User: What is the target, and where does the binder sit on it?

Reply: It is a bacterial protein containing a response regulatory domain. The site combines a helical face with neighbouring loops. The structures here are computer models, and every binding outcome is predicted from them rather than measured.

User: Here is the target sequence: MEKGYILVAEDDPVLREVYVKKFSIAGYKIHTANNGEETLTAIEQETPDLLLLDINMPVMDGFSVLEKFPKEERTFPIILLTNFGDDKNRARGEELGADDYFIKSQMTMRKLLEMVDDLMKARRYWNK

The starting binder is a nanobody, numbered sequentially along its chain: EVQLVESGGGLVQAGGSLRLSCVASGIIFSLDFMAWYRQPPGNERDWVATIFETLTNYADSVKGRFTVSRDNAKNTLYLQMNSLEPEDTATYYCWDWDHGIWGQGTLVTVSS

Here is the predicted structure of the unmutated complex.
């Protein structure tokens, strides 16, 4: 398998297209989900190597998805996507076991790619 | 050096319209992936609109009233704001997601 399988849960269709294009060029397999329920379904169909999870989604938000995959019970890291580094949202994400945070208004796509690469490399190392 | 400069802000009455511009200067790869944000007085910056290539999306609070567009020949991003409401009062910023660059902002004040 090339660099691994990333599932992106994001309700903004423009951002989904950005993620698909940027991560595909970087050599990842990408699947997208439009809301929390689709995210759960996609995980059941094929366990991702990493989940990019937007907090603000319709039907079921990102925190509700995160609650269903406690860190000790899942095999993949989760990066939460947020518009701002709200202290409340950050604290809640940490309590629920998020592995990292990407702040859309403060960080570049290059930084997100680096965060994903680092987590994917660490995952492969520990699986050997 | 890459810079983004917003303009077109001002004082307008509720129901009115404004067109904001964000001009890019310096060495820039493209304006393919840009956004508009706004910061109401005393509040955090809120997302307004995103454009990637030809795709656009908007915050629920501005859908149907605001339109983002781009003129690549002029290296300019636009935000057409119609049916303005007092809660649209804010400093408006453009954001380049690939380069991590903010503009300096342009103030929009909507009075009732």
């Amino acid at each position: 398998m090339e660099k691994g399988y990333i599932l992106v849960a994001e309700d903004d269709p423009v951002l989904r297209e950005v993620y698909v294009k940027k991560f595909s060029i970087a050599g990842y397999k990408i699947h997208t989900a439009n809301n929390g329920e689709e995210t759960l379904t996609a995980i059941e169909q094929e366990t991702p190597d990493l989940l990019l999870l937007d907090i603000n989604m319709p039907v079921m938000d990102g925190f509700s998805v995160l609650e269903k995959f406690p860190k000790e019970e899942r095999t993949f890291p989760i990066i939460l996507l947020t518009n701002f580094g709200d202290d409340k949202n950050r604290a809640r994400g940490e309590e629920l076991g998020a592995d990292d945070y990407f702040i859309k208004s403060q960080m570049t796509m290059r930084k997100l790619l680096e965060m994903v690469d680092d987590l994917m490399k660490a995952r492969r190392y520990w699986n050997k | 050096e890459v810079q983004l400069v917003e303009s077109g802000g001002g004082l307008v009455q509720a129901g009115g319209s404004l067109r904001l511009s964000c001009v890019a200067s310096g060495i820039i790869f493209s304006l393919d992936f840009m956004a508009w944000y706004r910061q109401p007085p005393g509040n955090e910056r809120d997302w307004v609109a995103t454009i990637f290539e030809t795709l656009t999306n908007y915050a629920d609070s501005v859908k149907g009233r605001f339109t983002v567009s781009r003129d690549n020949a002029k290296n300019t991003l636009y935000l057409q704001m119609n049916s303005l409401e007092p809660e649209d009062t804010a400093t408006y910023y453009c954001w380049d997601w690939d380069h991590g660059i903010w503009g300096q902002g342009t103030l929009v004040t909507v009075s009732s």

How do they meet?

Reply: The binder's CDR1 and CDR2 cover the target's helical stretch from V14 to K21, with CDR2 also reaching loop residue D12. CDR3 meets the target's L15, K22 and the segment from K104 to M109, while the framework touches its F84 and S105. Each step is compared with the parent, the best design so far.

User: The first step combines F33V in CDR1, T50N in CDR2 and W97Y in CDR3. F33 packs on the target's L15, V18 and M109, and T50 grazes V14. W97 lies against L15 and K104, with a backbone-to-backbone hydrogen bond to M109. Tell me whether these mutations affect binding.

Reply: They seem to: predicted binding improves, and this becomes the parent. V33 touches only V18, while N50 packs on V14 and hydrogen-bonds to D12. Y97 keeps K104 and the backbone bond, and the binder's N57 loses contact with V14. Smaller side chains and an added polar contact may fit better, but no single mutation can be credited.

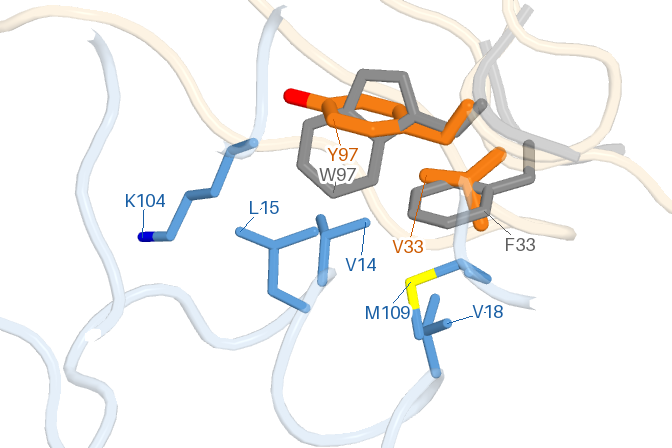
W97Y and F33V near the target's L15, V18, K104 and M109, with old side chains gray, new ones orange and target residues blue. Throughout, dashed lines are the polar contacts of just the one model drawn; a bond that most other predictions lack is treated as absent in the text.

User: D98 in CDR3 forms a salt bridge with the target's K22. Would you expect D98Y to loosen the hold?

Reply: No, the predicted hold is about the same, so the parent stays. Y98 packs on M109, and the binder's D32 takes over the bridge to K22, which may make up for the lost charge.

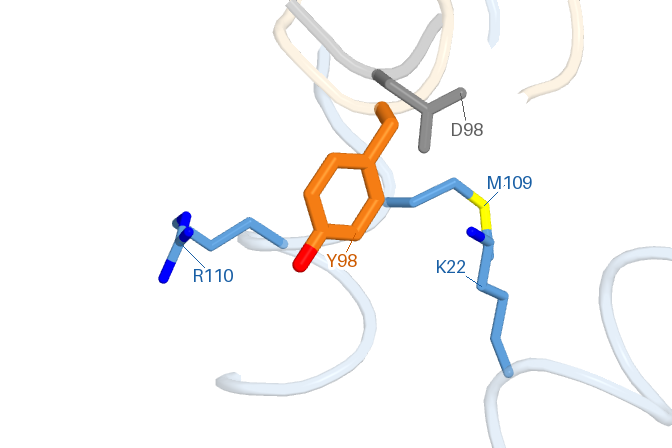
D98Y with the target's K22, M109 and R110.

User: N57 in CDR2 hydrogen-bonds to the target's D12 and packs on D12 and P13. Following N57H, how does the binder compare with the parent?

Reply: It is predicted to bind better, and H57 is carried forward. The histidine packs on D12 and P13 without the hydrogen bond. Its flat ring may cover them better, while the binder's N50 already gives D12 a polar partner.

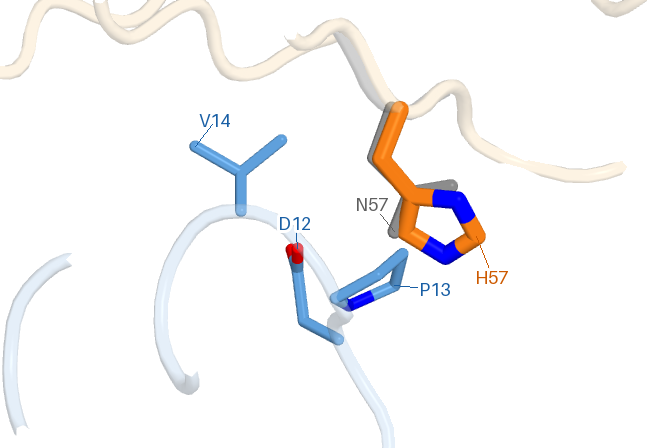
N57H with the target's D12, P13 and V14.

User: In this parent, Y97 packs on the target's L15, K104 and M109 and keeps its backbone bond to M109. Tell me whether Y97T matters.

Reply: It seems to: predicted binding weakens greatly, and the mutation is dropped. No reliable bound arrangement emerges. Threonine is probably too short to span the surface that the ring covers.

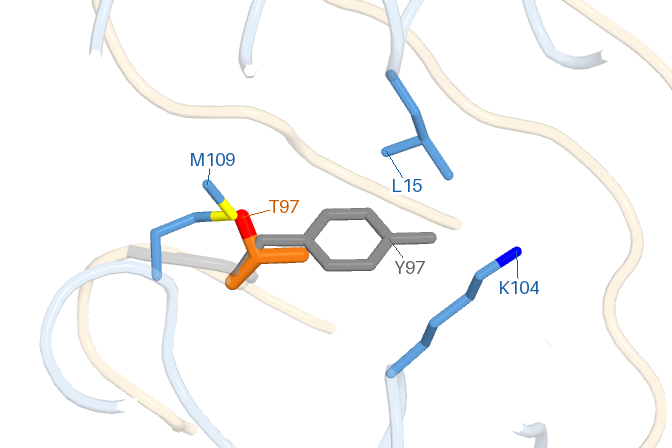
Y97T with the target's L15, K104 and M109.

User: Would you expect Y97F, which removes just the hydroxyl from that same tyrosine, to loosen the hold?

Reply: Yes, the modelled hold loosens sharply, so Y97 stays. F97 touches K104 but loses L15 and M109, backbone bond included. The hydroxyl may help seat the ring, although no hydrogen bond from it appears to confirm that.

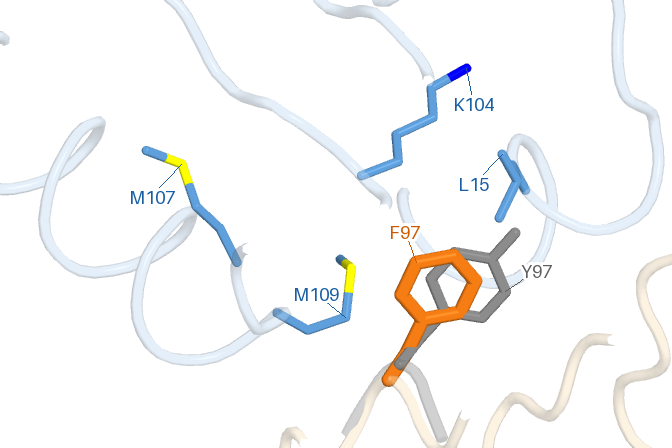
Y97F with the target's L15, K104, M107 and M109.

User: F52 in CDR2 rests on the target's E17, V18 and K21. How does F52W compare with the parent?

Reply: It binds better in the prediction, and W52 joins the parent. The partners are the same, but the larger ring plausibly covers more of V18 and the hydrocarbon stems of E17 and K21.

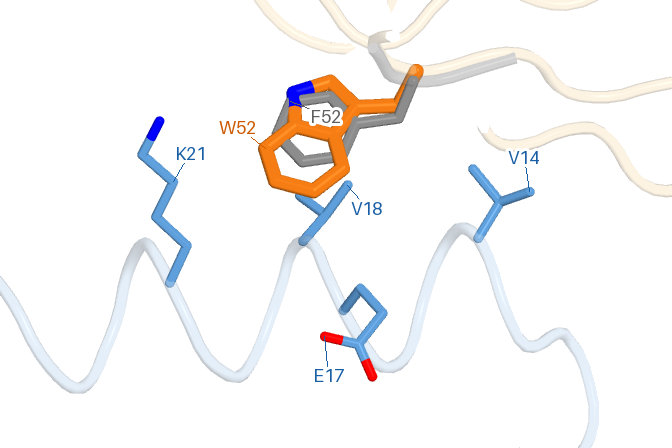
F52W with the target's V14, E17, V18 and K21.

User: The binder's N50 hydrogen-bonds to D12 and packs on V14. Tell me whether N50W affects binding.

Reply: It appears to: computed binding is far weaker, and N50 stays. W50 packs on V14 and L15 but loses the bond to D12. The binder's H57 now bonds to D12, and its Y97 touches the target's F102. Those shifts suggest that the bulky ring disturbs a spot suited to a small polar residue.

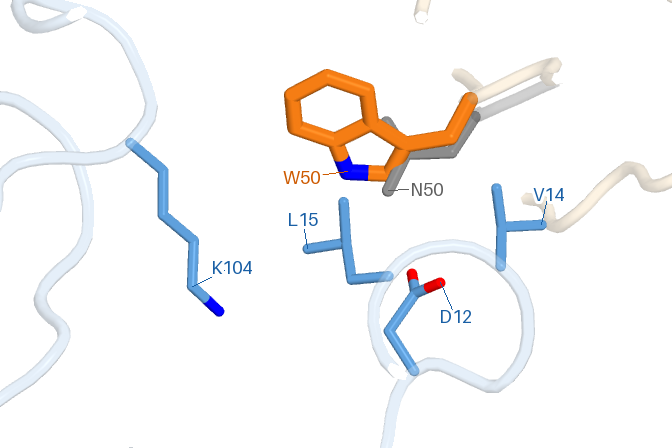
N50W with the target's D12, V14, L15 and K104.

User: Would you expect Y97I to loosen the hold, given the tyrosine's contacts with L15, K104 and M109?

Reply: Yes, it is predicted to loosen greatly, and the parent stands. The model finds no convincing placement. Hydrophobicity alone seems insufficient, perhaps because branched isoleucine lacks both the flat ring and its polar tip.

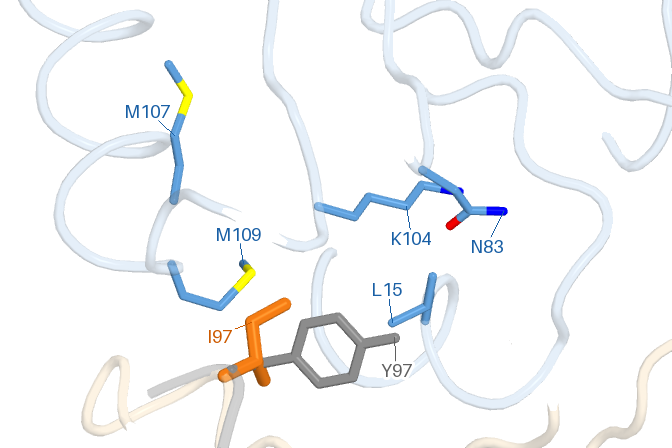
Y97I with the target's L15, N83, K104, M107 and M109.

User: T56 in CDR2 only brushes the target's V14. Following T56N, how does the binder compare?

Reply: It is expected to bind comparably, so T56 remains. N56 is just as marginal a contact, and exchanging small polar residues there probably alters little.

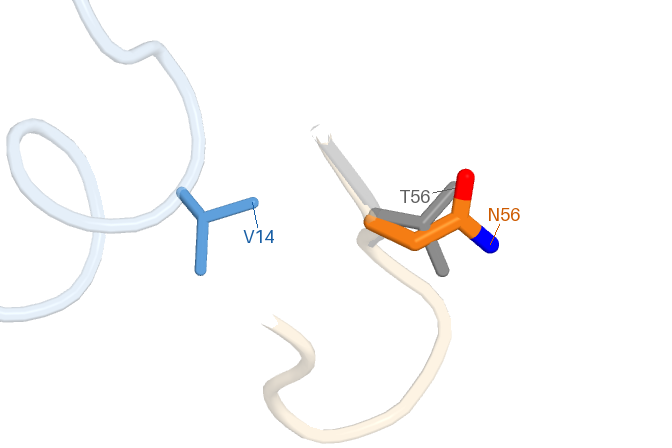
T56N with the target's V14.

User: G100 in CDR3 makes glancing contact with the target's T108. Tell me whether G100Y changes anything.

Reply: It seems to: predicted binding falls steeply, and glycine is kept. No dependable complex emerges. There may be no room for a ring, or CDR3 may need a backbone shape that glycine adopts easily.

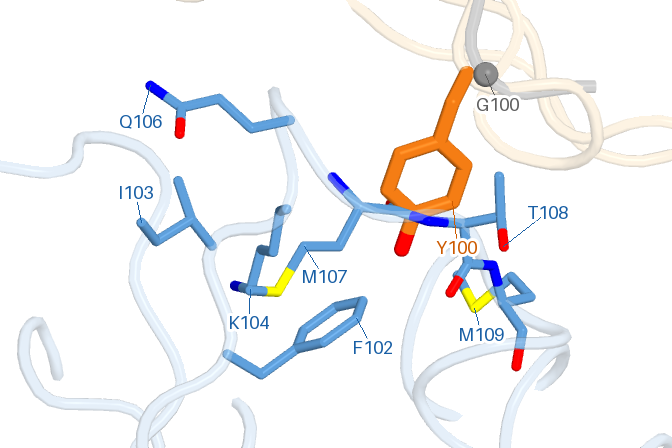
G100Y laid onto the parent's pose, with target residues including K104, Q106, M107, T108 and M109.

User: I51 in CDR2 hardly meets the target's V14. Would you expect I51M to loosen the hold?

Reply: No, the computed hold is essentially unchanged, and I51 stays. M51 hardly meets V14 either, so this hydrophobic swap probably leaves the binding surface much as it is.

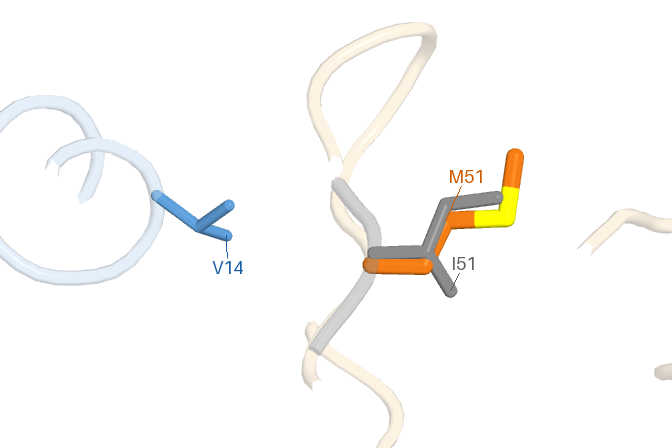
I51M with the target's V14.

User: H99 in CDR3 skims the target's T108. How does H99T compare with the parent?

Reply: It is predicted to bind worse and is set aside. T99 still skims T108. Elsewhere, the binder's D32 gains a salt bridge to K22, while its framework W102 loses a hydrogen bond to the S105 backbone. The histidine may therefore help by positioning nearby binder residues.

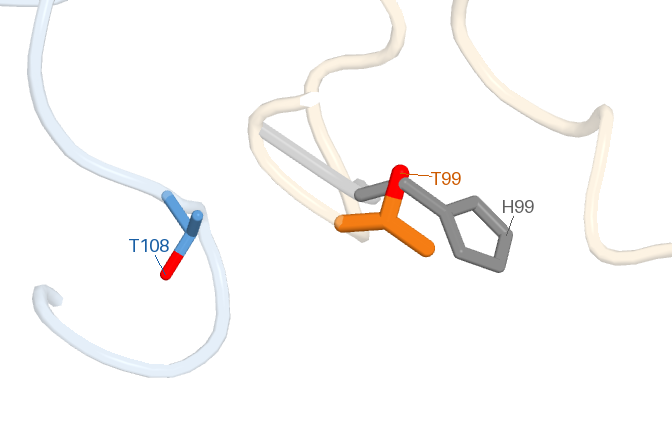
H99T with the target's T108.

User: Next come W52H, L55I and T56F, all in CDR2. W52 covers the target's E17, V18 and K21, L55 packs on V14 and E17, and T56 brushes V14. Tell me whether they affect binding.

Reply: They seem to: modelled binding weakens, so none is kept. H52 retains only V18, I55 retains only V14, and F56 remains peripheral. Reduced coverage of the helix is a likely cause, though the mutations cannot be judged separately.

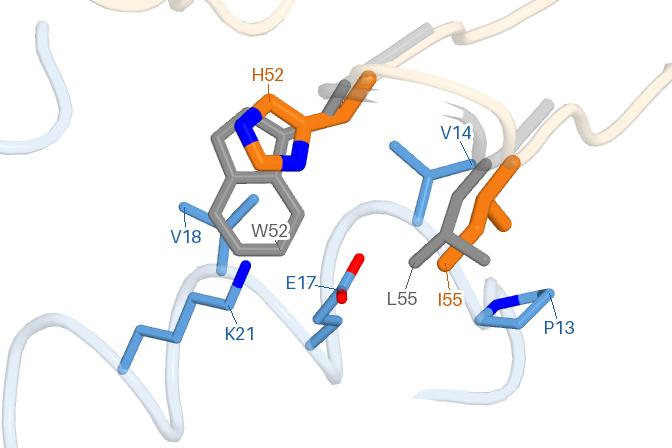
W52H and L55I with the target's P13, V14, E17, V18 and K21.

User: Consider V33H, L55Y and W95L together. V33 touches the target's V18, and L55 its V14 and E17. W95 in CDR3 hydrogen-bonds to the K104 backbone and packs on S105 and Q106. Would you expect a looser hold?

Reply: Yes, far looser by prediction, and the parent stands. The variant has no trustworthy pose. Leucine cannot donate tryptophan's side-chain hydrogen bond, and the larger residues at 33 and 55 could fit the helix poorly. Any of these could contribute.

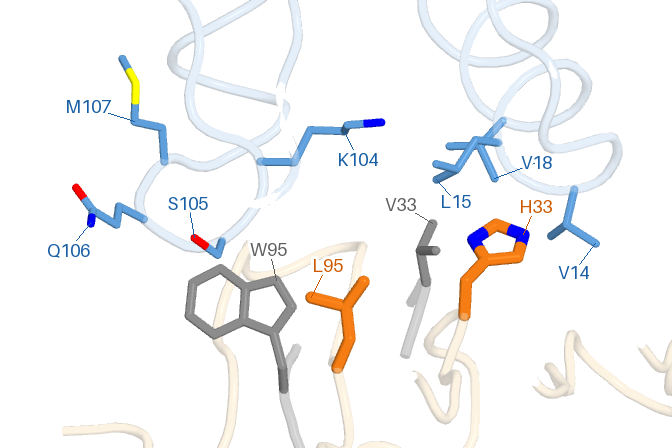
W95L and V33H with target residues including V18, K104, S105 and Q106.

User: Following W95N alone, replacing that tryptophan against K104, S105 and Q106, how does the binder compare?

Reply: Its predicted binding is much worse, so W95 stays. Again the model cannot settle on a complex. Asparagine can donate a hydrogen bond, but probably lacks the reach and broad surface needed along this target loop.

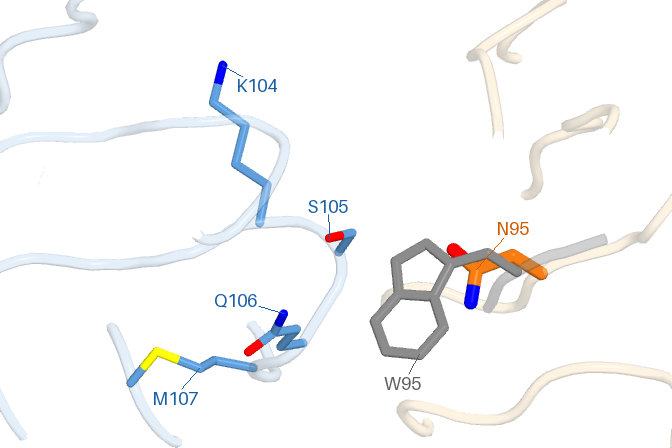
W95N with the target's K104, S105, Q106 and M107.

User: Now take L55T, T56Y and Y97H. L55 packs on V14 and E17, T56 grazes V14, and Y97 spans L15, K104 and M109. Tell me whether the combination affects binding.

Reply: It appears to: expected binding drops greatly, and the set is discarded. T55 keeps its partners and adds a hydrogen bond to E17, Y56 stays marginal, and the binder's Y37 gains contact with F84. H97 packs on K104, bonds to its backbone and keeps the M109 backbone bond, but no longer packs on L15 or M109. The new bonds may not repay that lost packing, although position 97 is not isolated here.

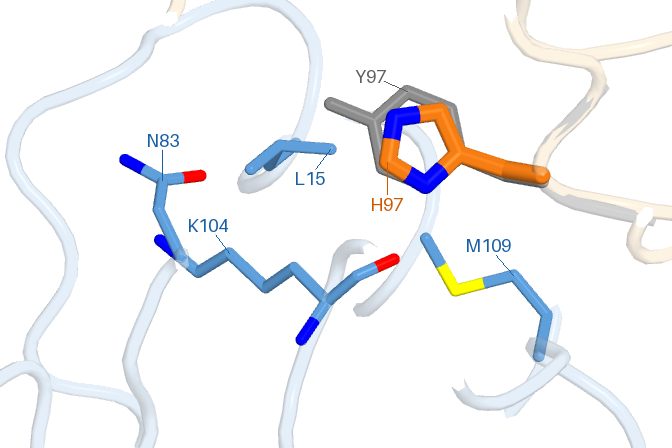
Y97H with the target's L15, N83, K104 and M109.

User: Would you expect L55N, Y97K and D98Y together to loosen the hold? They replace the leucine on V14 and E17, the tyrosine on L15, K104 and M109, and the aspartate paired with K22.

Reply: Yes, the predicted loosening is large, and none is carried forward. No credible pose is found. D98Y alone is neutral in an earlier parent, so suspicion falls more on the others, especially a lysine placed near the target's positively charged K104.

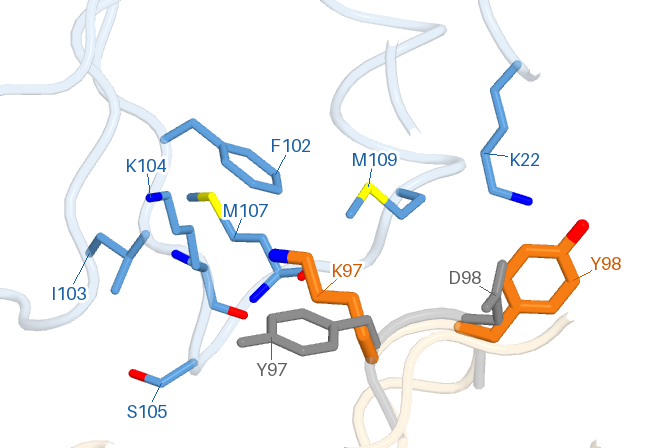
Y97K and D98Y laid onto the parent's pose, with target residues including K22, K104 and M109.

User: I28 and F29 in CDR1 make no lasting target contact, while N50 bonds to D12 and packs on V14. Following I28D, F29I and N50T, how does the binder compare?

Reply: It binds worse in the model, so the parent stays. D28 and I29 make no lasting contact either, and T50 keeps both the D12 bond and the V14 packing. The contacts do not explain the decline, though a change in CDR1's shape is possible.

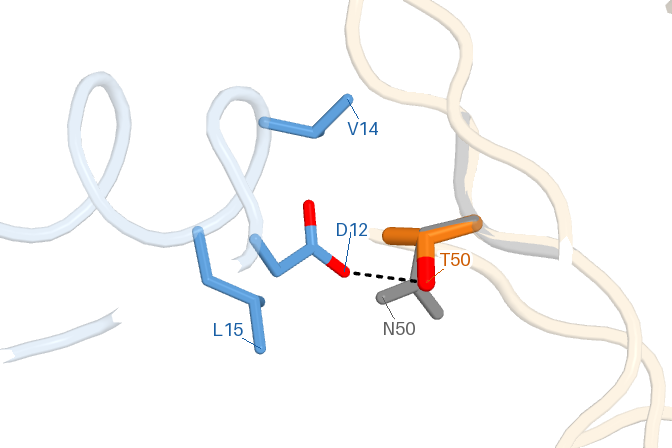
N50T with the target's D12, V14 and L15.

User: V33 in CDR1 packs on the target's V18. Tell me whether V33P affects binding.

Reply: It doesn't appear to: predicted binding is similar, and V33 is retained. P33 also packs on V18, suggesting that either compact nonpolar side chain suffices.

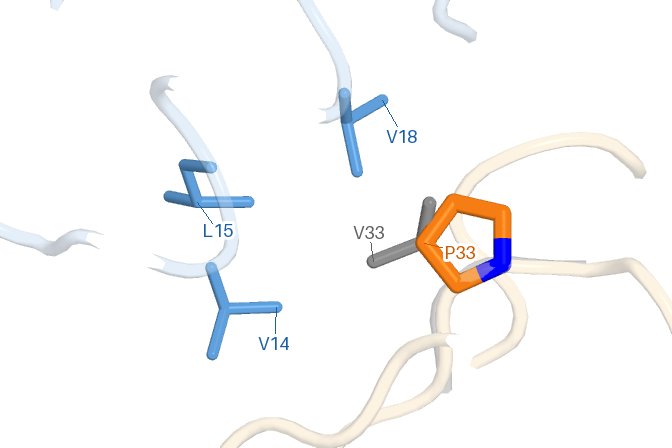
V33P with the target's V14, L15 and V18.

User: Which design is best overall?

Reply: The one carrying F33V, T50N, F52W, N57H and W97Y. It is predicted to bind far better than the starting nanobody, with moderate confidence in the modelled interface.

Its sequence is: EVQLVESGGGLVQAGGSLRLSCVASGIIFSLDVMAWYRQPPGNERDWVANIWETLTHYADSVKGRFTVSRDNAKNTLYLQMNSLEPEDTATYYCWDYDHGIWGQGTLVTVSS

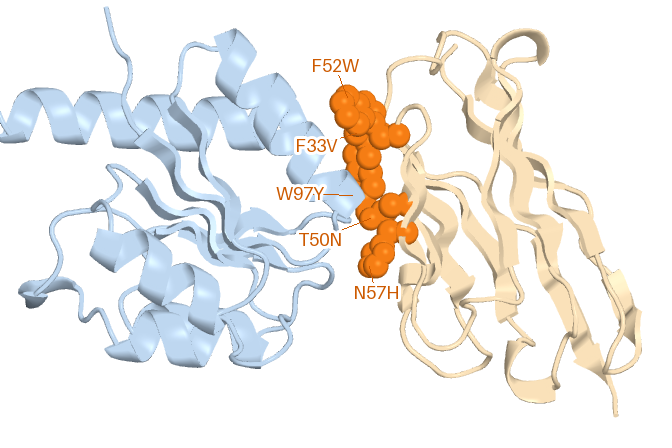
The whole final complex, with the target pale blue, the binder pale orange and side chains that differ from the start as orange spheres.

User: What does this target want from a binder?

Reply: Along the target's K104 to M109 segment, the predictions favor large aromatics that also carry a polar group. The binder's W95 bonds to the K104 backbone, and its Y97 spans L15, K104 and M109, where even phenylalanine falls far short. Framework Y37 and W102 add packing on S105, with hydrogen bonds to N83 and the S105 backbone respectively.

On the helical face, they favor a broad tryptophan at binder position 52 over E17, V18 and K21, a small polar residue at 50 facing D12, and histidine at 57 against D12 and P13. Valine or proline suits position 33, and L55 covers V14 and E17. The binder's E53 and D98 pair with K21 and K22, although D98 appears replaceable, and positions 51 and 56 tolerate conservative swaps.

The predictions argue against shrinking W95 or Y97, putting a bulky ring at 50 or 100, and assuming that a lightly touching residue such as H99 is free to change.